The target is anthranilate synthase.

Target sequence: MVEVLVIDNIDSFVYNLVQYIGELGAKPKVKINDISIEKIKTLNPEKIVISPGPGRPENAGNIIKIIQEFGPKIPILGVCLGHQGIAVAFDGTVGLSKNLMHGKVSVIKHDGKGIFKGIKNPFEGTRYHSLVVEEETLPDCFEVSARAIDEFEEIMAMRHKDFPIKGVQFHPESILTEEGKKIIKNFLDGE

Starting antibody Fv, numbered sequentially along each chain: VH: QVQLVQSGAEVKKPGASVKVSCKASGYDSDQMLINWMRQAPGQGLEWMGWIVNNPDRTKYADKFQGRVTFTLDTSISTAYMELSRLRSDDTAVYYCARRDDDILVLAYWGQGTLVTVSS VL: DVVMTQSPLSLPVTLGQPASISCRSSQSLNDTFGPRKLHWYLQKPGQSPQLLIYKVSNRASGVPDRFSGSGSGTDFTLKISRVEAEDVGVYYCMQGLGSRKTFGQGTKLEIK

A model of the two together, with the target as the first chain:
Amino acid sequence: MVEVLVIDNIDSFVYNLVQYIGELGAKPKVKINDISIEKIKTLNPEKIVISPGPGRPENAGNIIKIIQEFGPKIPILGVCLGHQGIAVAFDGTVGLSKNLMHGKVSVIKHDGKGIFKGIKNPFEGTRYHSLVVEEETLPDCFEVSARAIDEFEEIMAMRHKDFPIKGVQFHPESILTEEGKKIIKNFLDGE
Amino acid sequence: QVQLVQSGAEVKKPGASVKVSCKASGYDSDQMLINWMRQAPGQGLEWMGWIVNNPDRTKYADKFQGRVTFTLDTSISTAYMELSRLRSDDTAVYYCARRDDDILVLAYWGQGTLVTVSS
Amino acid sequence: DVVMTQSPLSLPVTLGQPASISCRSSQSLNDTFGPRKLHWYLQKPGQSPQLLIYKVSNRASGVPDRFSGSGSGTDFTLKISRVEAEDVGVYYCMQGLGSRKTFGQGTKLEIK
């Protein structure tokens, strides 16, 4: 049974993520984002999932340090704020989204690789964000794996070229996200 | 309307430093991301790097690493580029530039600042 | 880093005739969703550069439809269907693949 540490950024819906992880046969353990590096080493998780949450990623407890310390070694999936934190951890920035998305569904195209293996393309995904990873400052170590289908084509997912680090701007834990549980399954399966 | 206004021309001796300012206006973002380029007389455009706040980040082209410093004063919407240990081949027009927020591509350029390095 | 090579560097053109400028990158400028990180700028005599074509093929505001861009991978082209006197200047391609930017050497377009 895969042990997954879920870093909770004080998100109202974090337990939707936890429920999917559990239903997929993994063992989730939830800790608030102020957890220390040393405590995480003691827990020795096989994977880390970083939840959505309010505000800016640089102010979200220890998530930047957690990503920097463990991302080279342990698979990390960042969701929404967690995805933004991954960019900031590698010297990227976030800025205002050109489309205000509060509980709306976007059509998302993807590259069919990694966590998107076998996923409908395009698919509908729920977005709840005012911030997005800025493409102009996107670290060279990331490649874009999904984009919104609209005039702005904002980044909806990315992966690190070398480390097992992935981020999604949309909400795979939402029941309105087509195949969201399967995306999480792909992450848990090592994709 | 986005506008970038740069400081005036400067004449410097080799070994000195120069600091060029770039005041930005006419945009609604709390994030200020400014790129710096230069163009030597009769030569092409050369990217020097960028600076941004929230969070504070800089990127310098390898050629300028160690000689150039970018700063921002967000209270007056002004970016600065300081180039040290000037040489005669640093004589150029220096430009600041910013993206268009609708197309997300570098589109607005300052008028340029001529820096002349001569003995 | 990514090197951008323009051809030709000097382009004398008869008024009313077509012009074509090539830009080659040292590595692919595509992501999986196609090419989007290649832009063209025009610097008219005595002026700052101005955006002409963005994301390979989109004309910037106010740019006449006689300008078009195309390409993918490592090979990109700017075309002017009928050169006018106001088109004189130096044309630059620029790549923005990662967080770094690189300009081509420039192509000086002149009326012969």
């Amino acid at each position: 049974m895969v042990e997954v540490l879920v870093i909770d950024n004080i998100d109202s819906f974090v337990y939707n993520l936890v429920q999917y992880i559990g239903e997929l046969g993994a063992k989730p353990k939830v800790k608030i984002n102020d957890i220390s590096i040393e405590k995480i080493k003691t827990l020795n998780p096989e994977k880390i999932v970083i939840s959505p949450g309010p505000g800016r990623p640089e102010n979200a407890g220890n998530i930047i340090k957690i990503i920097q310390e463990f991302g080279p070694k342990i698979p990390i999936l960042g969701v929404c704020l967690g995805h933004q934190g991954i960019a900031v951890a590698f010297d990227g920035t976030v800025g205002l989204s050109k489309n205000l998305m509060h509980g709306k569904v976007s059509v998302i195209k993807h590259d069919g690789k990694g966590i998107f293996k076998g996923i409908k393309n395009p698919f509908e995904g729920t977005r709840y964000h005012s911030l997005v990873v800025e493409e102009e400052t996107l670290p060279d170590c990331f490649e874009v794996s999904a984009r919104a289908i609209d005039e702005f084509e904002e980044i909806m997912a990315m992966r690190h070229k070398d480390f097992p680090i992935k981020g999604v701007q949309f909400h795979p834990e939402s029941i309105l996200t087509e195949e969201g549980k399967k995306i999480i399954k792909n992450f848990l399966d090592g994709e | 309307q986005v506008q970038l206004v740069q400081s005036g021309a400067e004449v410097k001796k080799p070994g000195a430093s120069v600091k060029v300012s770039c005041k930005a206006s006419g945009y609604d973002s709390d994030q200020m991301l400014i790129n710096w380029m230069r163009q030597a007389p009769g030569q092409g455009l050369e990217w020097m790097g960028w600076i941004v706040n929230n969070p504070d980040r800089t990127k310098y082209a390898d050629k300028f690493q160690g000689r150039v410093t970018f700063t921002l004063d967000t209270s007056i919407s002004t970016a600065y580029m300081e180039l040290s240990r000037l040489r005669s081949d640093d004589t150029a027009v220096y430009y600041c530039a910013r993206r268009d927020d609708d197309i997300l591509v570098l589109a607005y350029w300052g008028q340029g600042t001529l820096v002349t390095v001569s003995s | 880093d990514v090197v951008m090579t323009q051809s030709p560097l000097s382009l004398p053109v008869t008024l009313g005739q077509p012009a074509s400028i090539s830009c080659r990158s040292s590595q692919s400028l595509n992501d999986t969703f196609g090419p989007r990180k290649l832009h063209w700028y025009l610097q008219k005599p005595g002026q700052s550069p101005q955006l002409l074509i963005y994301k390979v093929s989109n004309r910037a505001s106010g740019v006449p439809d006689r300008f078009s861009g195309s390409g993918s991978g490592t090979d990109f082209t700017l075309k002017i269907s009928r050169v006018e006197a106001e088109d004189v200047g130096v044309y630059y391609c620029m790549q923005g693949l990662g967080s770094r930017k690189t300009f081509g050497q420039g192509t000086k377009l002149e009326i012969k």

All structures here are predicted, and every binding outcome is computed from them rather than measured.

## Design 1: VH R57G

The VH R57G variant should bind the target less tightly than the parent sequence. In CDR-H2, R57 lies against target D91 and T93, forming a salt bridge with D91 and a hydrogen bond to the target's V88 backbone. Glycine has no side chain to supply these contacts, which may be why the variant cannot be placed reliably on the target.

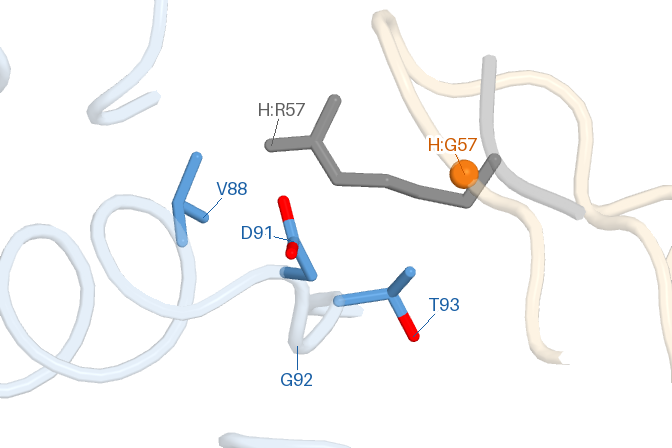
VH R57G beside target V88, D91 and T93, with the old side chain gray, the new one orange and target residues blue. Each close-up shows one of several predicted models, with close polar atoms joined by dashes; some don't hold up in repeat predictions, and the text doesn't count them.

## Design 2: VH R99D

When VH R99D is introduced into the parent sequence, predicted binding is weakened. R99 in CDR-H3 pairs with target E134, despite the like charge of target K98 nearby. The variant's binding geometry is uncertain, but aspartate probably turns the attraction to E134 into repulsion.

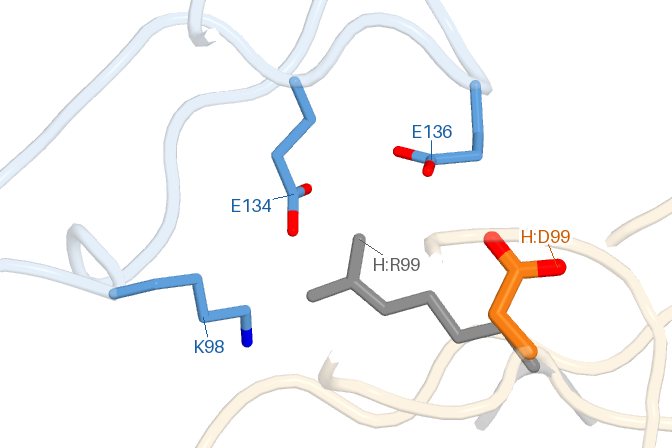
VH R99D with target K98, E134 and E136.

## Design 3: VL S99R and K101S

Against the target, VL S99R with K101S makes for a worse predicted binder. In CDR-L3, S99 touches target T137 and hydrogen-bonds through its backbone to target D140, while K101 forms a salt bridge with target E136. No dependable model of the complex emerges. Either crowding by arginine or loss of the lysine's charge could be responsible.

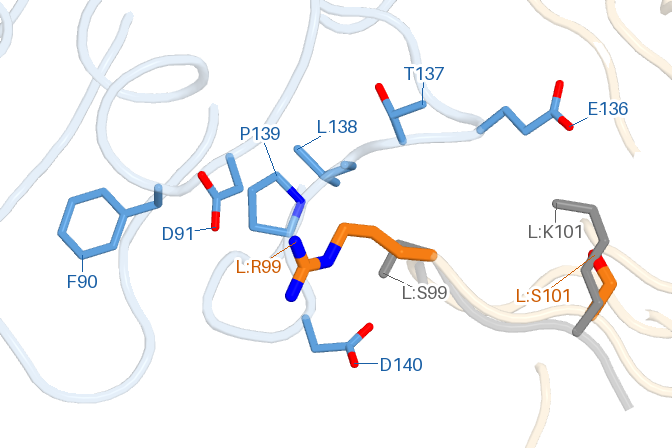
VL S99R and K101S near target E136, T137 and D140.

## Design 4: VL S99A

The VL S99A variant should bind about as well as the parent sequence. Alanine preserves the contact with target T137 and the backbone bond to D140, and adds a main-chain hydrogen bond with target L138. The serine hydroxyl therefore seems dispensable, but without a gain the mutation is not carried forward.

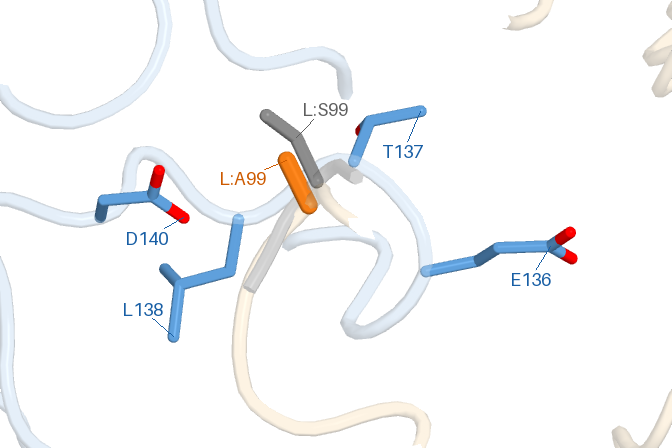
VL S99A alongside target T137, L138 and D140.

## Design 5: VL R36Y and S99I

When VL R36Y and S99I are introduced together, binding is predicted to weaken. R36 in CDR-L1 rests against target R147 and pairs with target E153, a salt bridge that tyrosine cannot make. Branched isoleucine may also fit poorly where serine and alanine sit comfortably. The variant has no trustworthy modelled arrangement, and the two effects cannot be separated.

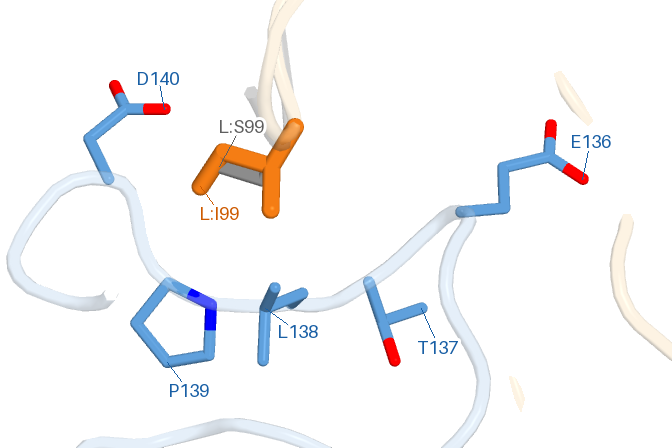
VL S99I next to the target loop from E136 to D140.

## Design 6: VL D31S

VL D31S makes for a poorer binder in the predictions. D31 in CDR-L1 forms a salt bridge with target R147 while lying near the like-charged target E135. Although the variant's contacts are unresolved, the result suggests that the attraction is worth more than relief from the repulsion.

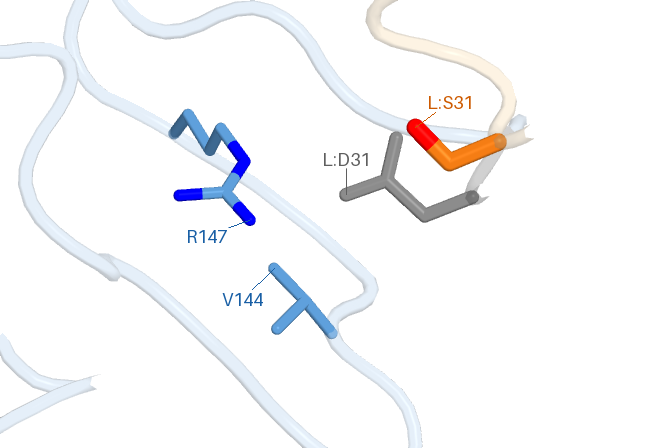
VL D31S with target V144 and R147.

## Design 7: VL T32S

The VL T32S variant should bind more tightly than the parent sequence, and it becomes the new parent. This CDR-L1 residue touches target D111 both before and after the mutation. Serine keeps the hydroxyl and sheds a methyl group, but the contacts do not explain the gain.

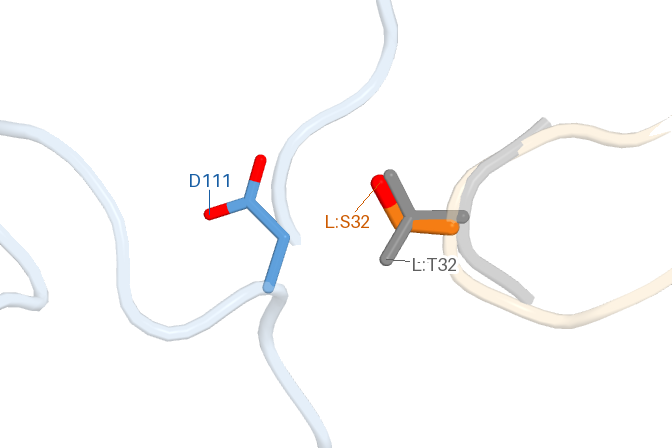
VL T32S beside target D111.

## Design 8: VH D101E

When VH D101E enters the parent sequence, predicted binding improves, and the mutation is kept. D101 in CDR-H3 hydrogen-bonds to target K98 through its backbone, whereas glutamate forms a salt bridge with that lysine. The extra methylene plausibly brings the carboxylate within reach. Elsewhere, VL S32 loses touch with target D111.

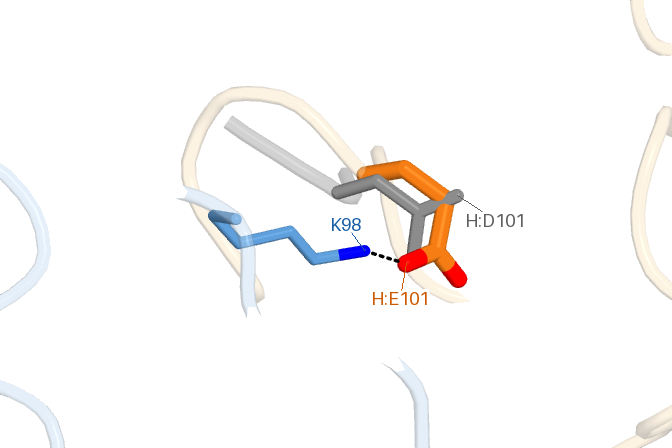
VH D101E beside target K98.

## Design 9: VH D100G and VL K37Y

Against the target, VH D100G with VL K37Y makes for a better predicted binder, and both are carried forward. K37 in CDR-L1 pairs with target E135 but sits near the positive target R147. Tyrosine, whose neutral hydroxyl can donate and accept, hydrogen-bonds to both. VH position 100 has no persistent target contact as either residue, though glycine may alter how CDR-H3 bends.

VL K55 also gains a salt bridge with target E153, and VH E101 a backbone bond to target K98, while VH L104 leaves K98 and VH R57 loses a bond to target G92. Neither mutation can be credited alone.

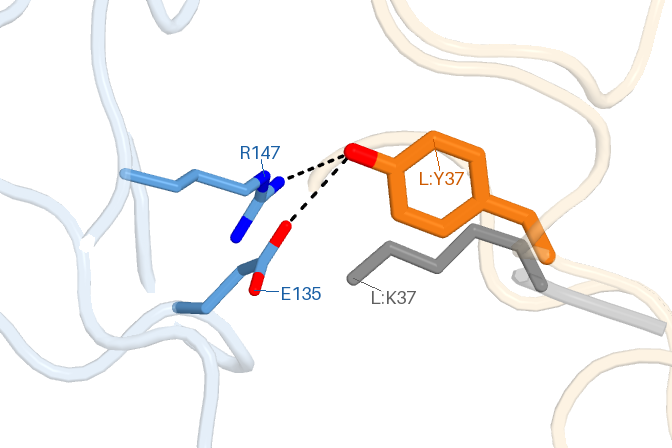
VL K37Y with target E135 and R147.

## Design 10: VH L33T and VL R36Q

The variant carrying VH L33T and VL R36Q should bind far less tightly than the parent sequence. L33 in CDR-H1 lies against target E136 and T137, whereas the shorter threonine only grazes E136. VL R36 by now forms salt bridges with target E135 and E153; glutamine loses these and merely brushes R147 and E153. The hydrogen bond from VH Q31 to the target's V94 backbone also disappears. Lost packing and lost charge pairing may both contribute.

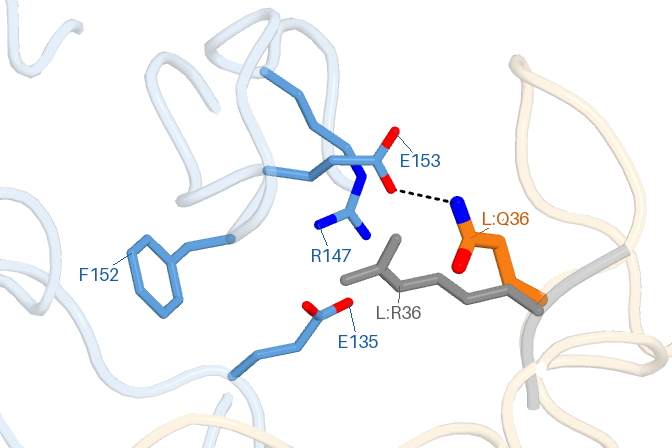
VL R36Q among target E135, R147 and E153.

## Design 11: VH R99E

When VH R99E is introduced, computed binding is greatly weakened. Glutamate touches target E136, but replaces the salt bridge to target E134 with a negative charge close to both acids. The pairing of VL K55 with target E153 is lost too. Together with VH R99D, this suggests that the site rejects an acid of either length.

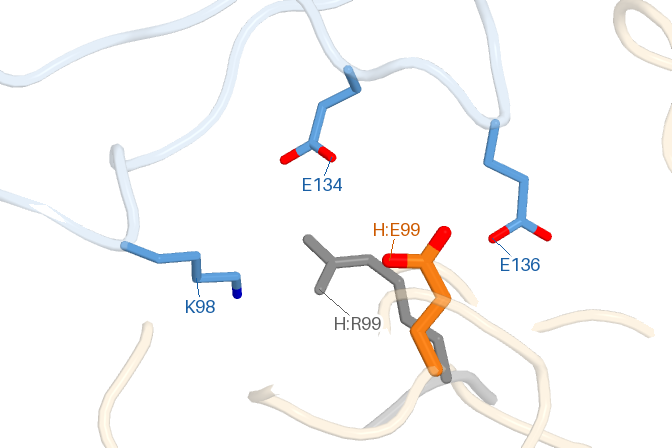
VH R99E near target K98, E134 and E136.

## Design 12: VL F33N

VL F33N is expected to make a much worse binder. The phenylalanine in CDR-L1 spreads across target strand residues K109, H110, S145, A146 and R147. Small, polar asparagine is unlikely to cover that surface, and the variant settles into no convincing position on the target.

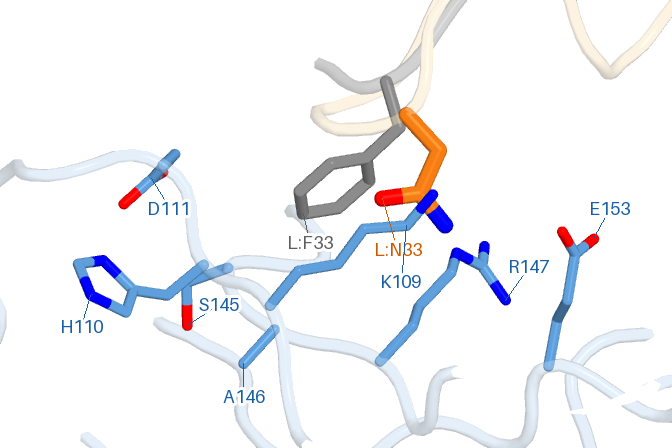
VL F33N with target K109, H110 and S145 to R147.

## Design 13: VH N54S

The VH N54S variant should bind about as tightly as the parent sequence, which stays unchanged. Both residues hydrogen-bond to target R56 through the CDR-H2 backbone. Serine adds a main-chain bond with target V94, and VH R57 regains its bond to target G92, without evident benefit. Reliance on backbone atoms may explain why the exchange is tolerated.

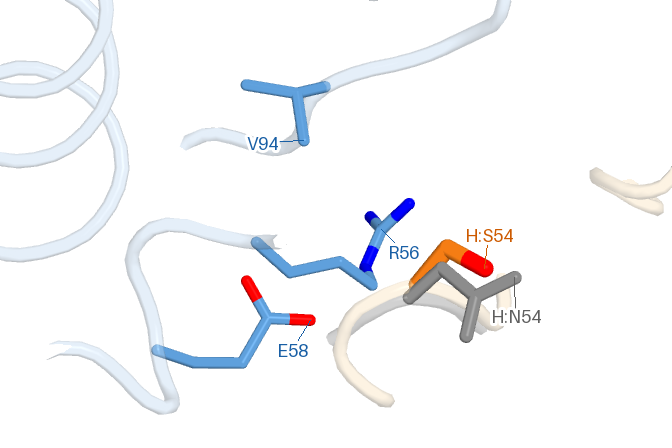
VH N54S near target R56, E58 and V94.

## Design 14: VH R57H

When VH R57H is introduced, predicted binding is essentially unchanged, and arginine is retained. Histidine still leans on target D91, but gives up the salt bridge, the contact with T93 and the bonds to the V88 and D91 backbones. Set beside the glycine result in an earlier parent, this suggests that occupying the space against D91 matters more than pairing with its charge.

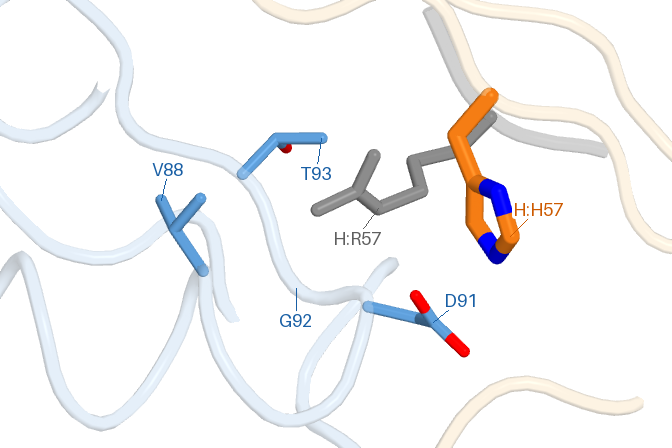
VH R57H with target V88, D91 and T93.

## Design 15: VH D102G

Against the target, VH D102G makes for a stronger predicted binder, and it joins the parent sequence. D102 in CDR-H3 only skims target F152, and glycine has similarly faint contact with E151 and F152. The larger changes lie elsewhere: VH I103 now meets target E153 and VH L33 meets target E134, while target K98 is no longer close to VH R99 and loses its bond to the VH E101 backbone. Glycine may let the loop settle differently, and it removes a negative charge near an acidic stretch of the target.

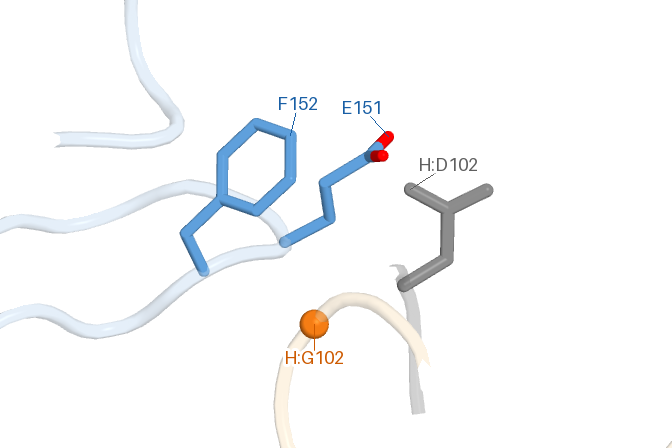
VH D102G beside target E151 and F152.

## Design 16: VH S29I

The VH S29I variant should bind about as well as the parent sequence, and it is not adopted. S29 in CDR-H1 makes only glancing contact with target K98, and isoleucine finds no lasting partner. The position appears too peripheral for the added bulk to matter.

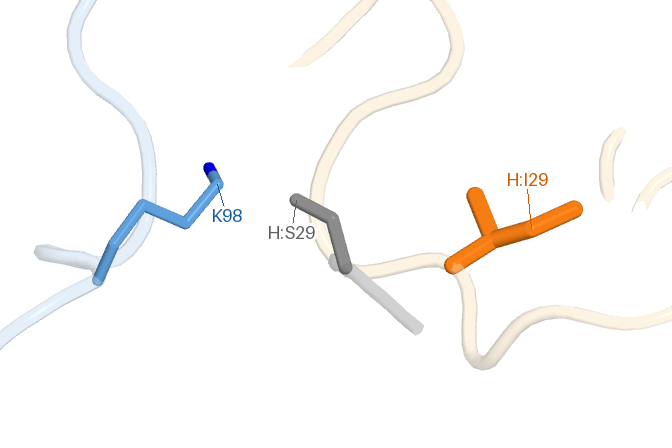
VH S29I with target K98.

## The resulting interface

The best design overall is design 15, which combines VH D100G, D101E and D102G with VL T32S and K37Y, and is predicted to bind far better than the starting antibody.

Its sequence: VH: QVQLVQSGAEVKKPGASVKVSCKASGYDSDQMLINWMRQAPGQGLEWMGWIVNNPDRTKYADKFQGRVTFTLDTSISTAYMELSRLRSDDTAVYYCARRGEGILVLAYWGQGTLVTVSS VL: DVVMTQSPLSLPVTLGQPASISCRSSQSLNDSFGPRYLHWYLQKPGQSPQLLIYKVSNRASGVPDRFSGSGSGTDFTLKISRVEAEDVGVYYCMQGLGSRKTFGQGTKLEIK

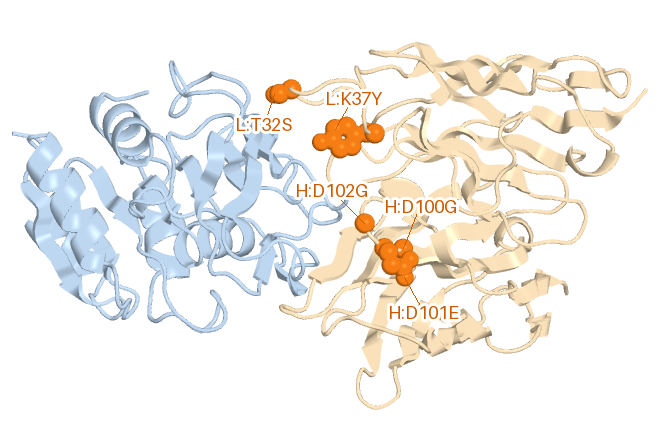
The whole final complex, with the target pale blue, the binder pale orange and side chains that differ from the start as orange spheres.

The predictions favor positive side chains facing the target's acidic loops: VH R99 at E134, VL R36 at E135 and E153, and VL K101 at E136, with VH L33 supplying nonpolar bulk alongside. Of these, only VH R99 is tested alone. On the target's strands, they favor a broad aromatic ring at VL 33 and an acid at VL 31 to pair with R147. Against target D91, VH 57 appears to need a substantial side chain, with arginine and histidine serving alike.

The favored sequence also has serine at VL 32, glycine at VH 102 and, as a pair, glycine at VH 100 with a hydrogen-bonding tyrosine at VL 37. Glutamate is preferred to aspartate at VH 101, although its salt bridge with target K98 is not a steady feature of the final model. The changes to avoid are an acid at VH 99, glycine at VH 57, a small polar residue at VL 33 and loss of the charge at VL 31. On the less direct evidence of paired mutations, the predictions also favor keeping VL 99 small, VH 33 a leucine, and VL 36 and 101 positive.